# Reshaping a minibinder against an EthD family reductase

The binder covers a mostly helical patch on an EthD family reductase from Mycobacteriales. Alanines, a leucine, a tyrosine and a proline form the middle of this surface, with charged arginines and glutamates toward either end.

Target sequence: MFKAIALLTRRADLTREQFIEYYETRHAPLITSLLPPFREYRRNFLEHDDRLAGPDAPAADFDVVSEFVFDDRAGYEAMLAAYAVPDTARRIAADEENFVDRTRTRMYVVETRSTDTGA

The 72-residue minibinder starts as: GEEELRKAIPLYRQAAGIVLKLMERNREDAENGEVTPEEARAKYEALRQQMADVMEGYREDRDAIMEEMARQ

Every structure and outcome here is computed rather than measured, with variants judged by how well their predicted interfaces score. Each variant is built on the current lead, initially the starting design, and compared with it. Swaps are always in the binder and carry forward only where stated.

## Arginine 25 to glutamine

Q: Binder Arg25, in the first helix, forms a salt bridge with target Glu77 but rests against the similarly charged target Arg73. What does neutral glutamine do?

A: Predicted affinity is about the same. Gln25 still touches target Arg73, and losing an attraction may offset losing a repulsion.

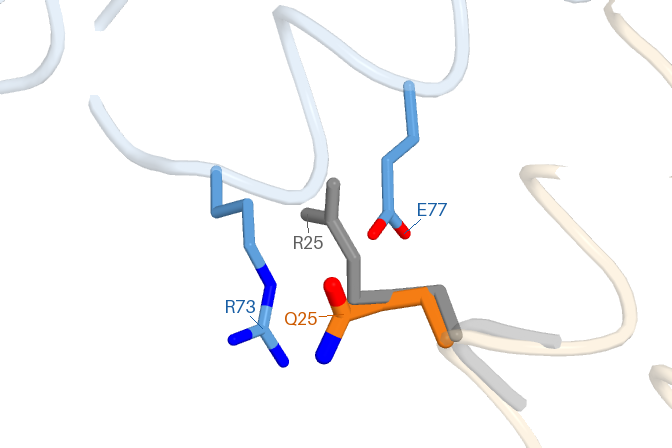
Arginine 25 to glutamine, with the old side chain gray, the new one orange, and target Arg73 and Glu77 blue. Each close-up shows one of several predicted models, with close polar atoms joined by dashes; a bond that most other predictions lack is treated as absent in the text.

## Alanine 15 to leucine, arginine 25 to glutamine

Q: Binder Ala15, also in the first helix, sits against target Ala84. What if it becomes leucine alongside the same glutamine swap?

A: This variant is far inferior by the score, and no reliable binding arrangement emerges. Since glutamine alone changes little, leucine appears responsible in this particular sequence.

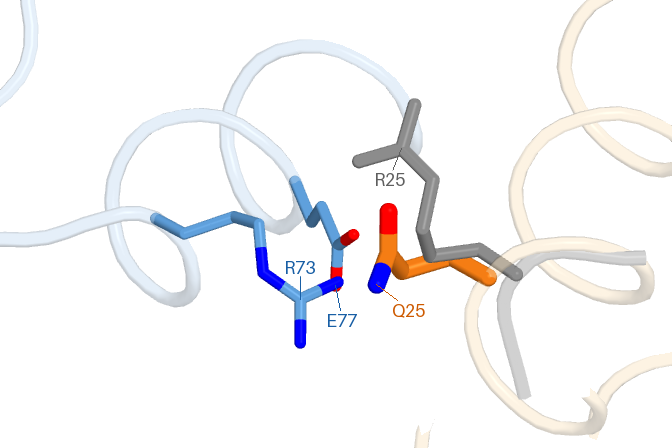
Arginine 25 to glutamine, overlaid on the lead's pose beside target Arg73 and Glu77.

## Glutamine 14 to leucine, glutamine 50 to methionine

Q: Binder Gln14 touches and hydrogen-bonds to target Tyr83, while Gln50, in the binder's second helix, hydrogen-bonds to the backbone of target Ala81. How do nonpolar replacements fare?

A: Predicted affinity decreases. Leu14 and Met50 touch the same partners without the hydrogen bonds, a likely cost that could come from either swap.

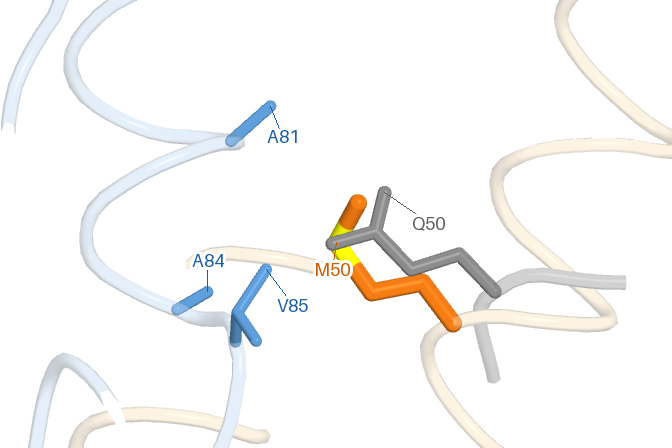
Glutamine 50 to methionine, near target Ala81, Ala84 and Val85.

## Leucine 11 to glutamine

Q: Binder Leu11, in the first helix, lies against target Ala89 and Arg90. What happens with a polar side chain?

A: Predicted affinity decreases sharply. Gln11 keeps the Ala89 contact but loses Arg90. Leucine probably suits the alanine's methyl group and the arginine's hydrocarbon stem better.

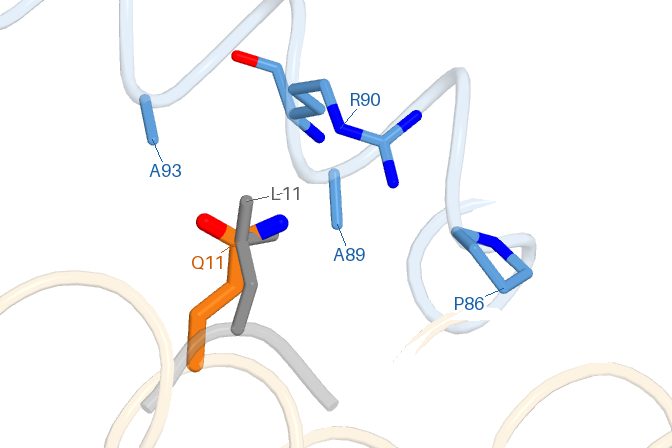
Leucine 11 to glutamine, near target Pro86, Ala89, Arg90 and Ala93.

## Tyrosine 44 to glutamate

Q: Binder Tyr44, in the second helix, makes no lasting target contact. Does an acidic replacement matter?

A: The score hardly moves. Glu44 also stays clear of the target, which may explain the indifference.

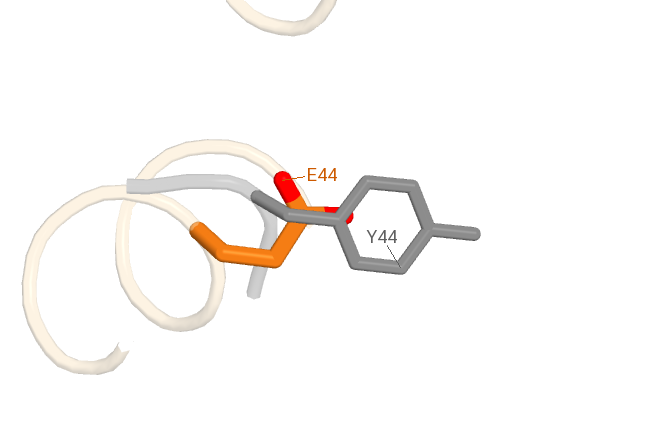
Tyrosine 44 to glutamate, with no target residue close enough to draw.

## Valine 35 to isoleucine, methionine 55 to glutamate

Q: Neither binder Val35, in a loop, nor Met55, in the second helix, consistently reaches the target. What comes of swapping both?

A: The variant is roughly level with the current lead. Neither new residue engages the target, and added packing between binder Arg25 and target Glu77 brings no evident benefit.

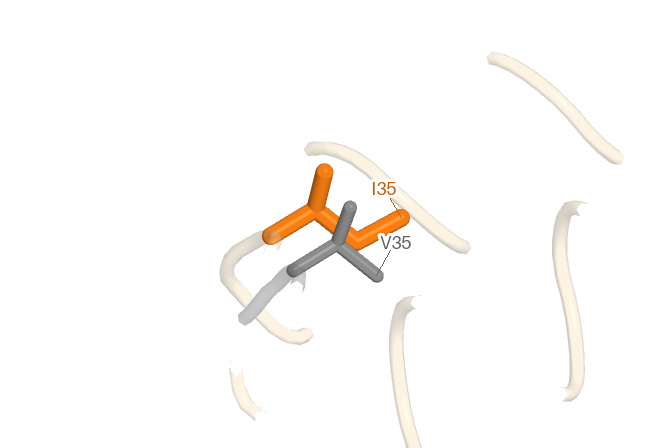
Valine 35 to isoleucine, with no target residue nearby.

## Arginine 25 to glutamine, glycine 57 to alanine

Q: Binder Gly57, in the second helix, has no regular target partner. What if it becomes alanine while Arg25, beside target Arg73 and Glu77, again becomes glutamine?

A: Predicted affinity increases, and both swaps enter the current lead. Ala57 meets target Pro86, while Gln25 touches target Arg73. Glutamine alone makes little difference, pointing to alanine, whose methyl group plausibly fits against the proline ring while steadying the helix.

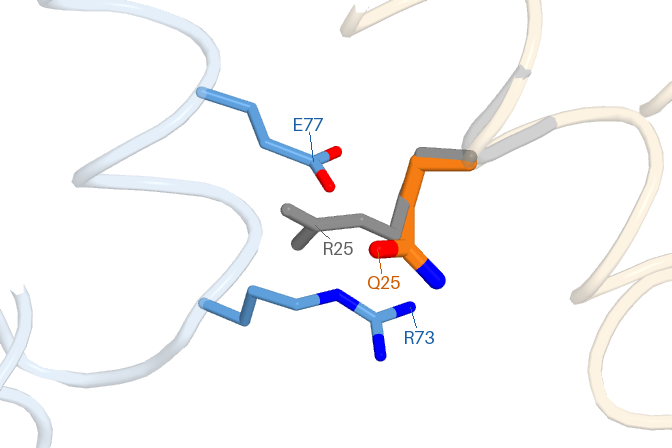
Arginine 25 to glutamine, near target Arg73 and Glu77.

## Tyrosine 12 to aspartate, leucine 22 to methionine

Q: In the current lead's first helix, Tyr12 hydrogen-bonds to target Arg90, and Leu22 nestles among target Glu77, Leu80 and Ala81. How do aspartate and methionine compare?

A: The pair is far inferior by the score, leaving the binder's placement uncertain. Aspartate may lack tyrosine's reach, or flexible methionine may fit less snugly.

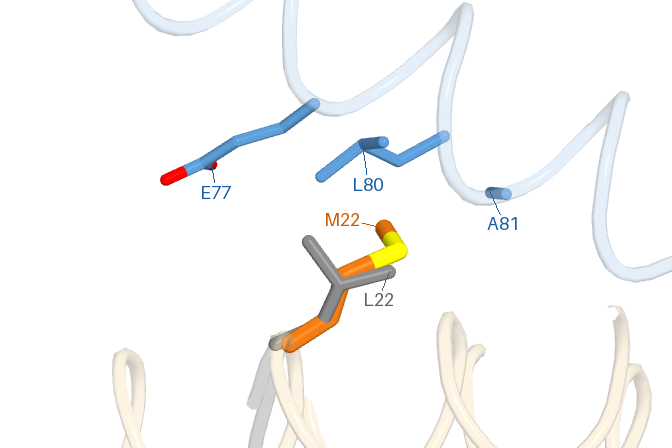
Leucine 22 to methionine, overlaid on the lead's pose beside target Glu77, Leu80 and Ala81.

## Alanine 15 to threonine, leucine 22 to tryptophan

Q: Binder Ala15 faces target Ala84, and Leu22 covers the patch around target Leu80. What if both grow?

A: Predicted affinity decreases steeply, with no dependable pose to inspect. Tryptophan may be too bulky, and beta-branched threonine tends to disfavor helices, but their effects cannot be separated.

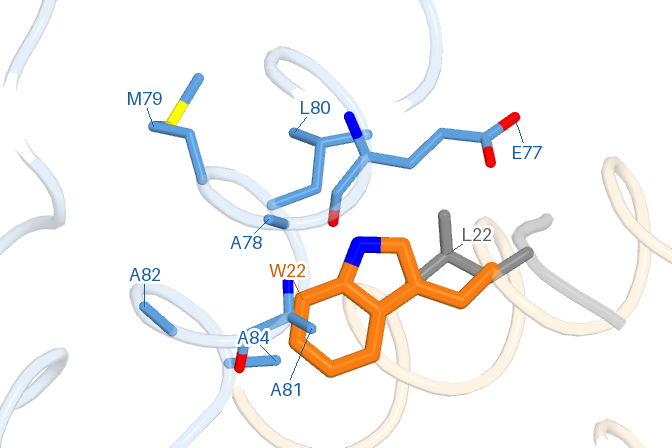
Leucine 22 to tryptophan, overlaid on the lead's pose near target residues including Glu77, Leu80 and Ala81.

## Isoleucine 18 to lysine, leucine 22 to lysine

Q: Binder Ile18 touches target Leu80, Tyr83 and Ala84, sharing Leu80 with binder Leu22 a turn away. What do lysines do at both positions?

A: By the score, the variant is greatly inferior, and the complex is poorly defined. Burying charges against this largely nonpolar surface is probably costly.

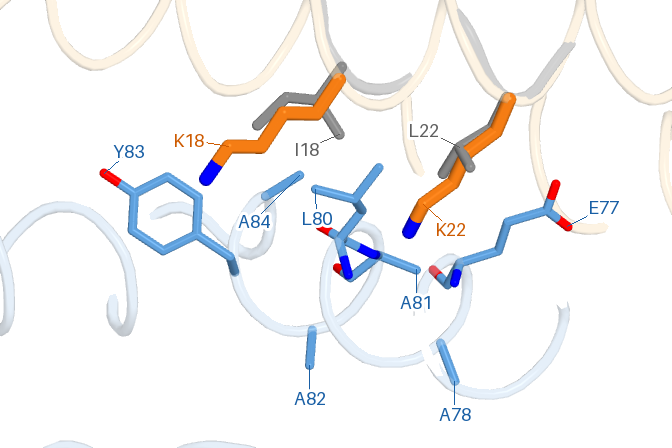
Isoleucine 18 and leucine 22 to lysine, overlaid on the lead's pose near target Glu77, Leu80, Tyr83 and Ala84.

## Leucine 11 to tyrosine, leucine 22 to asparagine

Q: Binder Leu11 meets target Ala89 and Arg90, while Leu22 meets target Glu77, Leu80 and Ala81. What about an aromatic ring and a small amide?

A: A large decrease in predicted affinity follows, and the binder cannot be placed confidently. Tyrosine might crowd its site, or asparagine might cover too little nonpolar surface.

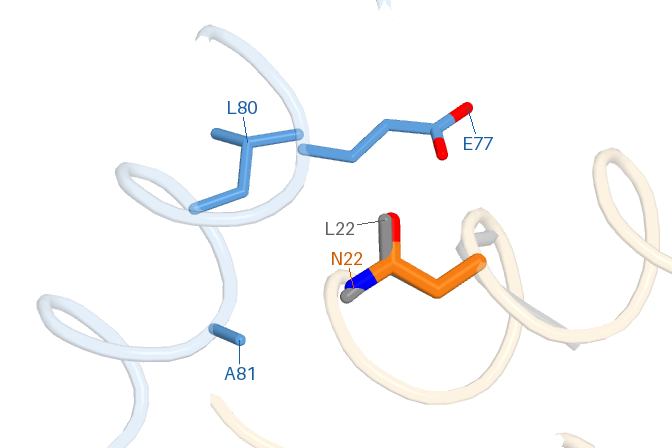
Leucine 22 to asparagine, overlaid on the lead's pose beside target Glu77, Leu80 and Ala81.

## Leucine 11 to lysine

Q: What if binder Leu11, against target Ala89 and Arg90, becomes a long, positively charged residue?

A: Lysine is far inferior by the score and yields no trustworthy pose. Together with the glutamine result, this suggests a need for nonpolar packing, and repulsion from target Arg90 may add to the cost.

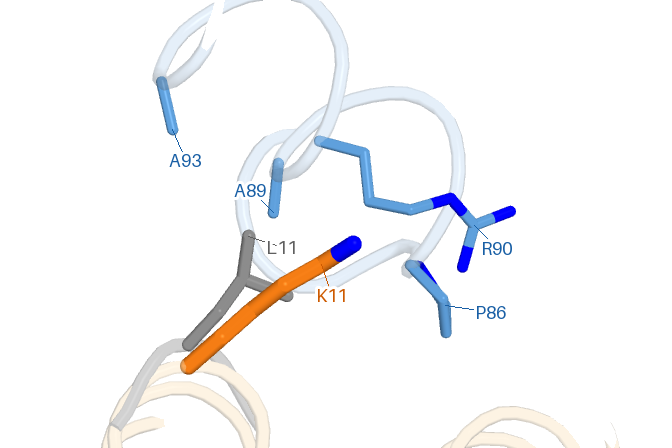
Leucine 11 to lysine, overlaid on the lead's pose beside target Pro86, Ala89, Arg90 and Ala93.

## Glutamine 50 to leucine

Q: Binder Gln50 hydrogen-bonds to the backbone of target Ala81. How does leucine fare there?

A: Predicted affinity decreases greatly, and the binding geometry becomes uncertain. Like methionine earlier, leucine has no side-chain hydrogen-bond donor, so the backbone bond probably matters.

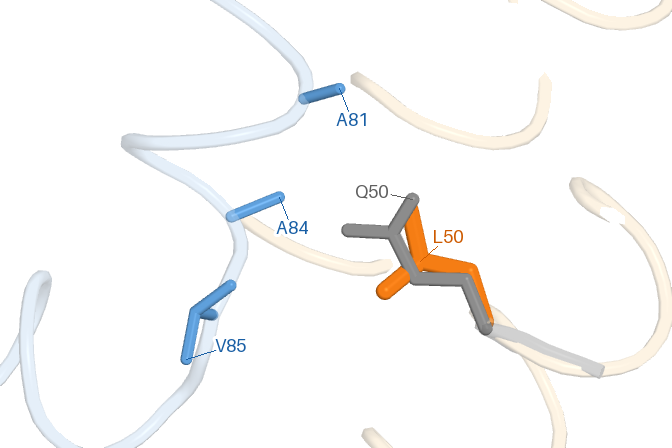
Glutamine 50 to leucine, overlaid on the lead's pose beside target Ala81, Ala84 and Val85.

## Tyrosine 12 to phenylalanine, valine 19 to leucine

Q: Binder Tyr12 hydrogen-bonds to target Arg90, while Val19, on the same helix, only grazes target Ala84. What follows from removing a hydroxyl and adding a carbon?

A: The variant is far inferior by the score, with no settled placement. Phenylalanine cannot make tyrosine's hydrogen bond, though crowding by Leu19 could also be responsible.

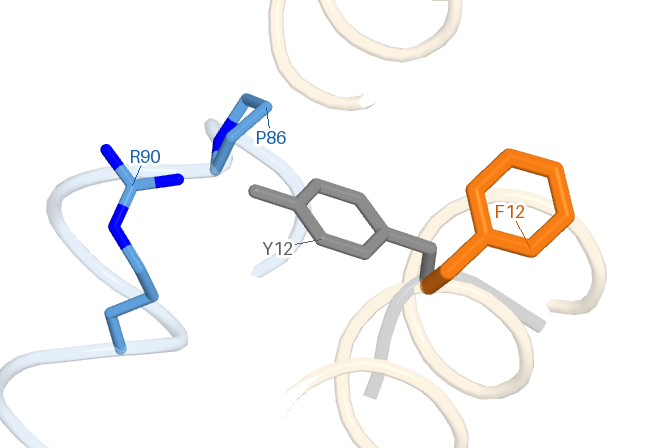
Tyrosine 12 to phenylalanine, overlaid on the lead's pose beside target Pro86 and Arg90.

## Alanine 15 to leucine, tyrosine 44 to glutamate

Q: Binder Ala15 touches target Ala84, and binder Tyr44 lies off the interface. How do these previously tried swaps behave together in the current lead?

A: This variant is superior by the score, and both swaps carry forward. Leu15 spans target Tyr83, Ala84 and Ala89, while Glu44 remains unengaged. Packing is lost between binder Ile18 and target Ala84, and between binder Val54 and target Pro86.

Leucine's broader nonpolar coverage is a plausible cause, though it is not tested alone. The earlier, much inferior Leu15 variant lacks Ala57 and Glu44, so the surrounding sequence appears to matter.

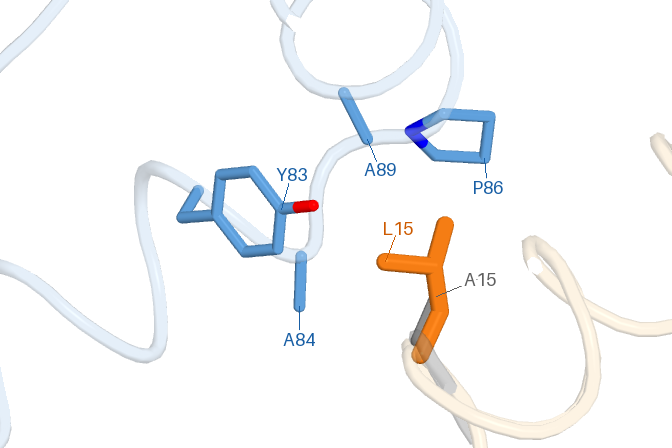
Alanine 15 to leucine, near target Tyr83, Ala84, Pro86 and Ala89.

## Valine 54 to tryptophan

Q: Binder Val54, in the second helix, now only brushes target Ala84 and Pro86. What does a much larger side chain do?

A: Predicted affinity decreases sharply. Trp54 does press against target Pro86, so contacts alone do not explain the loss. Its bulk may disturb the neighboring fit.

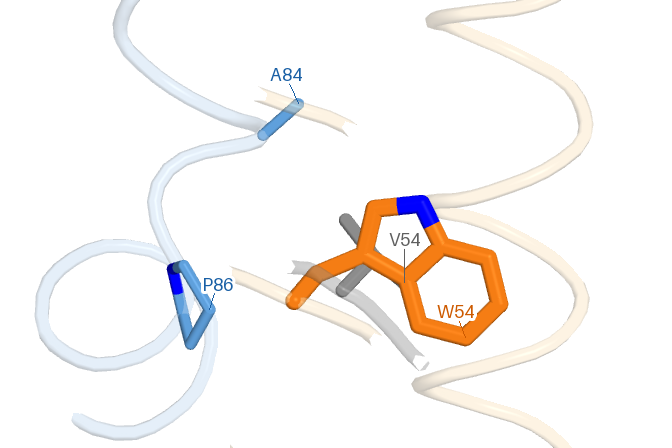
Valine 54 to tryptophan, near target Ala84 and Pro86.

## Proline 10 to alanine

Q: Binder Pro10 sits in the first helix without a steady target contact. Does alanine change anything?

A: Predicted affinity increases, and Ala10 joins the current lead. It makes no lasting contact either, so the effect is presumably indirect. Alanine restores the backbone hydrogen-bond donor that proline lacks, perhaps steadying the helix beside binder Leu11.

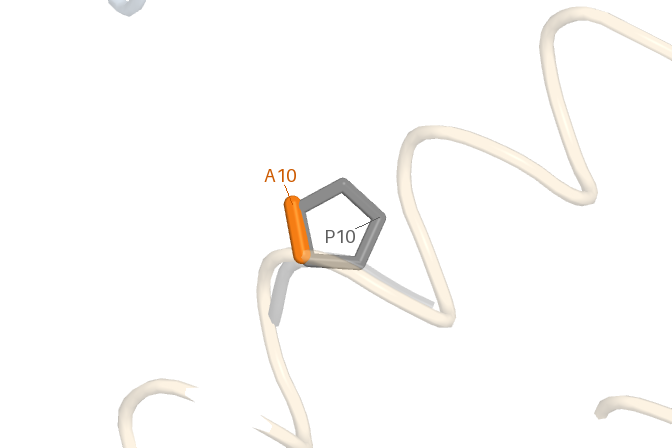
Proline 10 to alanine, with no target residue within drawing range.

## Alanine 8 to valine, glutamine 25 to arginine

Q: Binder Ala8, in the first helix, has no consistent target partner, and Gln25 touches target Arg73. What happens with valine at the former and arginine back at the latter?

A: Predicted affinity is essentially unchanged, and the current lead stays. Val8 remains off the interface. Arg25 touches target Glu77 but brings positive charge near target Arg73, which loses its salt bridge to binder Glu34. These changes may roughly cancel.

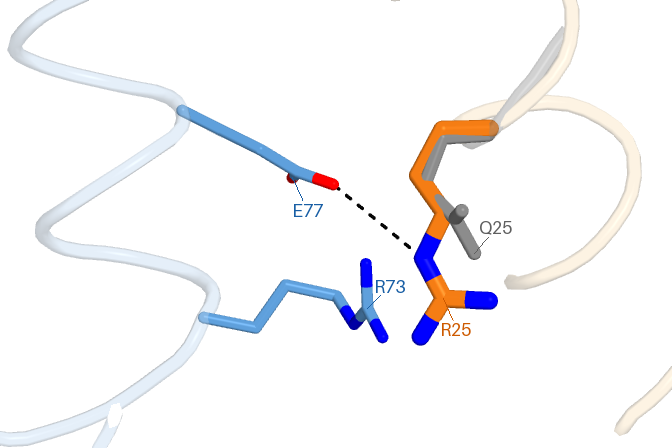
Glutamine 25 to arginine, near target Arg73 and Glu77.

## The resulting design

The best design combines proline 10 to alanine, alanine 15 to leucine, arginine 25 to glutamine, tyrosine 44 to glutamate and glycine 57 to alanine. It is far superior to the start by the score, and its interface is predicted with confidence.

Final sequence: GEEELRKAIALYRQLAGIVLKLMEQNREDAENGEVTPEEARAKEEALRQQMADVMEAYREDRDAIMEEMARQ

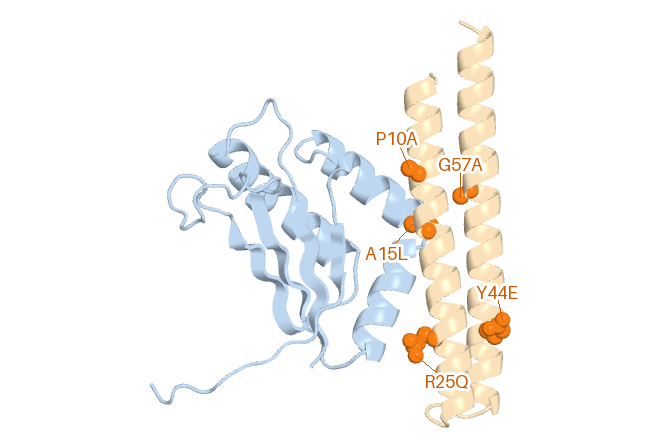
The whole final complex, with the target pale blue, the binder pale orange and side chains that differ from the start as orange spheres.

## What this target wants from a binder

The predictions favor a nonpolar stripe along the binder's first helix: Leu11 against target Ala89 and Arg90, Leu15 across target Tyr83, Ala84 and Ala89, and Ile18 and Leu22 around target Leu80. Support for Ile18 and Leu22 comes only from paired swaps, and Leu15 is favored only alongside binder Ala57 and Glu44. Small, helix-friendly alanine suits binder position 57, against target Pro86, and position 10.

They also favor keeping the hydrogen bond from binder Gln50 to the target's Ala81 backbone and, less certainly, those from binder Gln14 to target Tyr83 and binder Tyr12 to target Arg90. At the rim, modelled salt bridges join binder Lys7 to target Glu97, binder Lys43 to target Glu77, and binder Asp29 and Glu34 to target Arg73, though no swap tests these directly. Binder position 25 accepts glutamine or arginine.

The predictions argue against polar or charged residues in the stripe, a nonpolar replacement for binder Gln50, and tryptophan's bulk at binder position 54.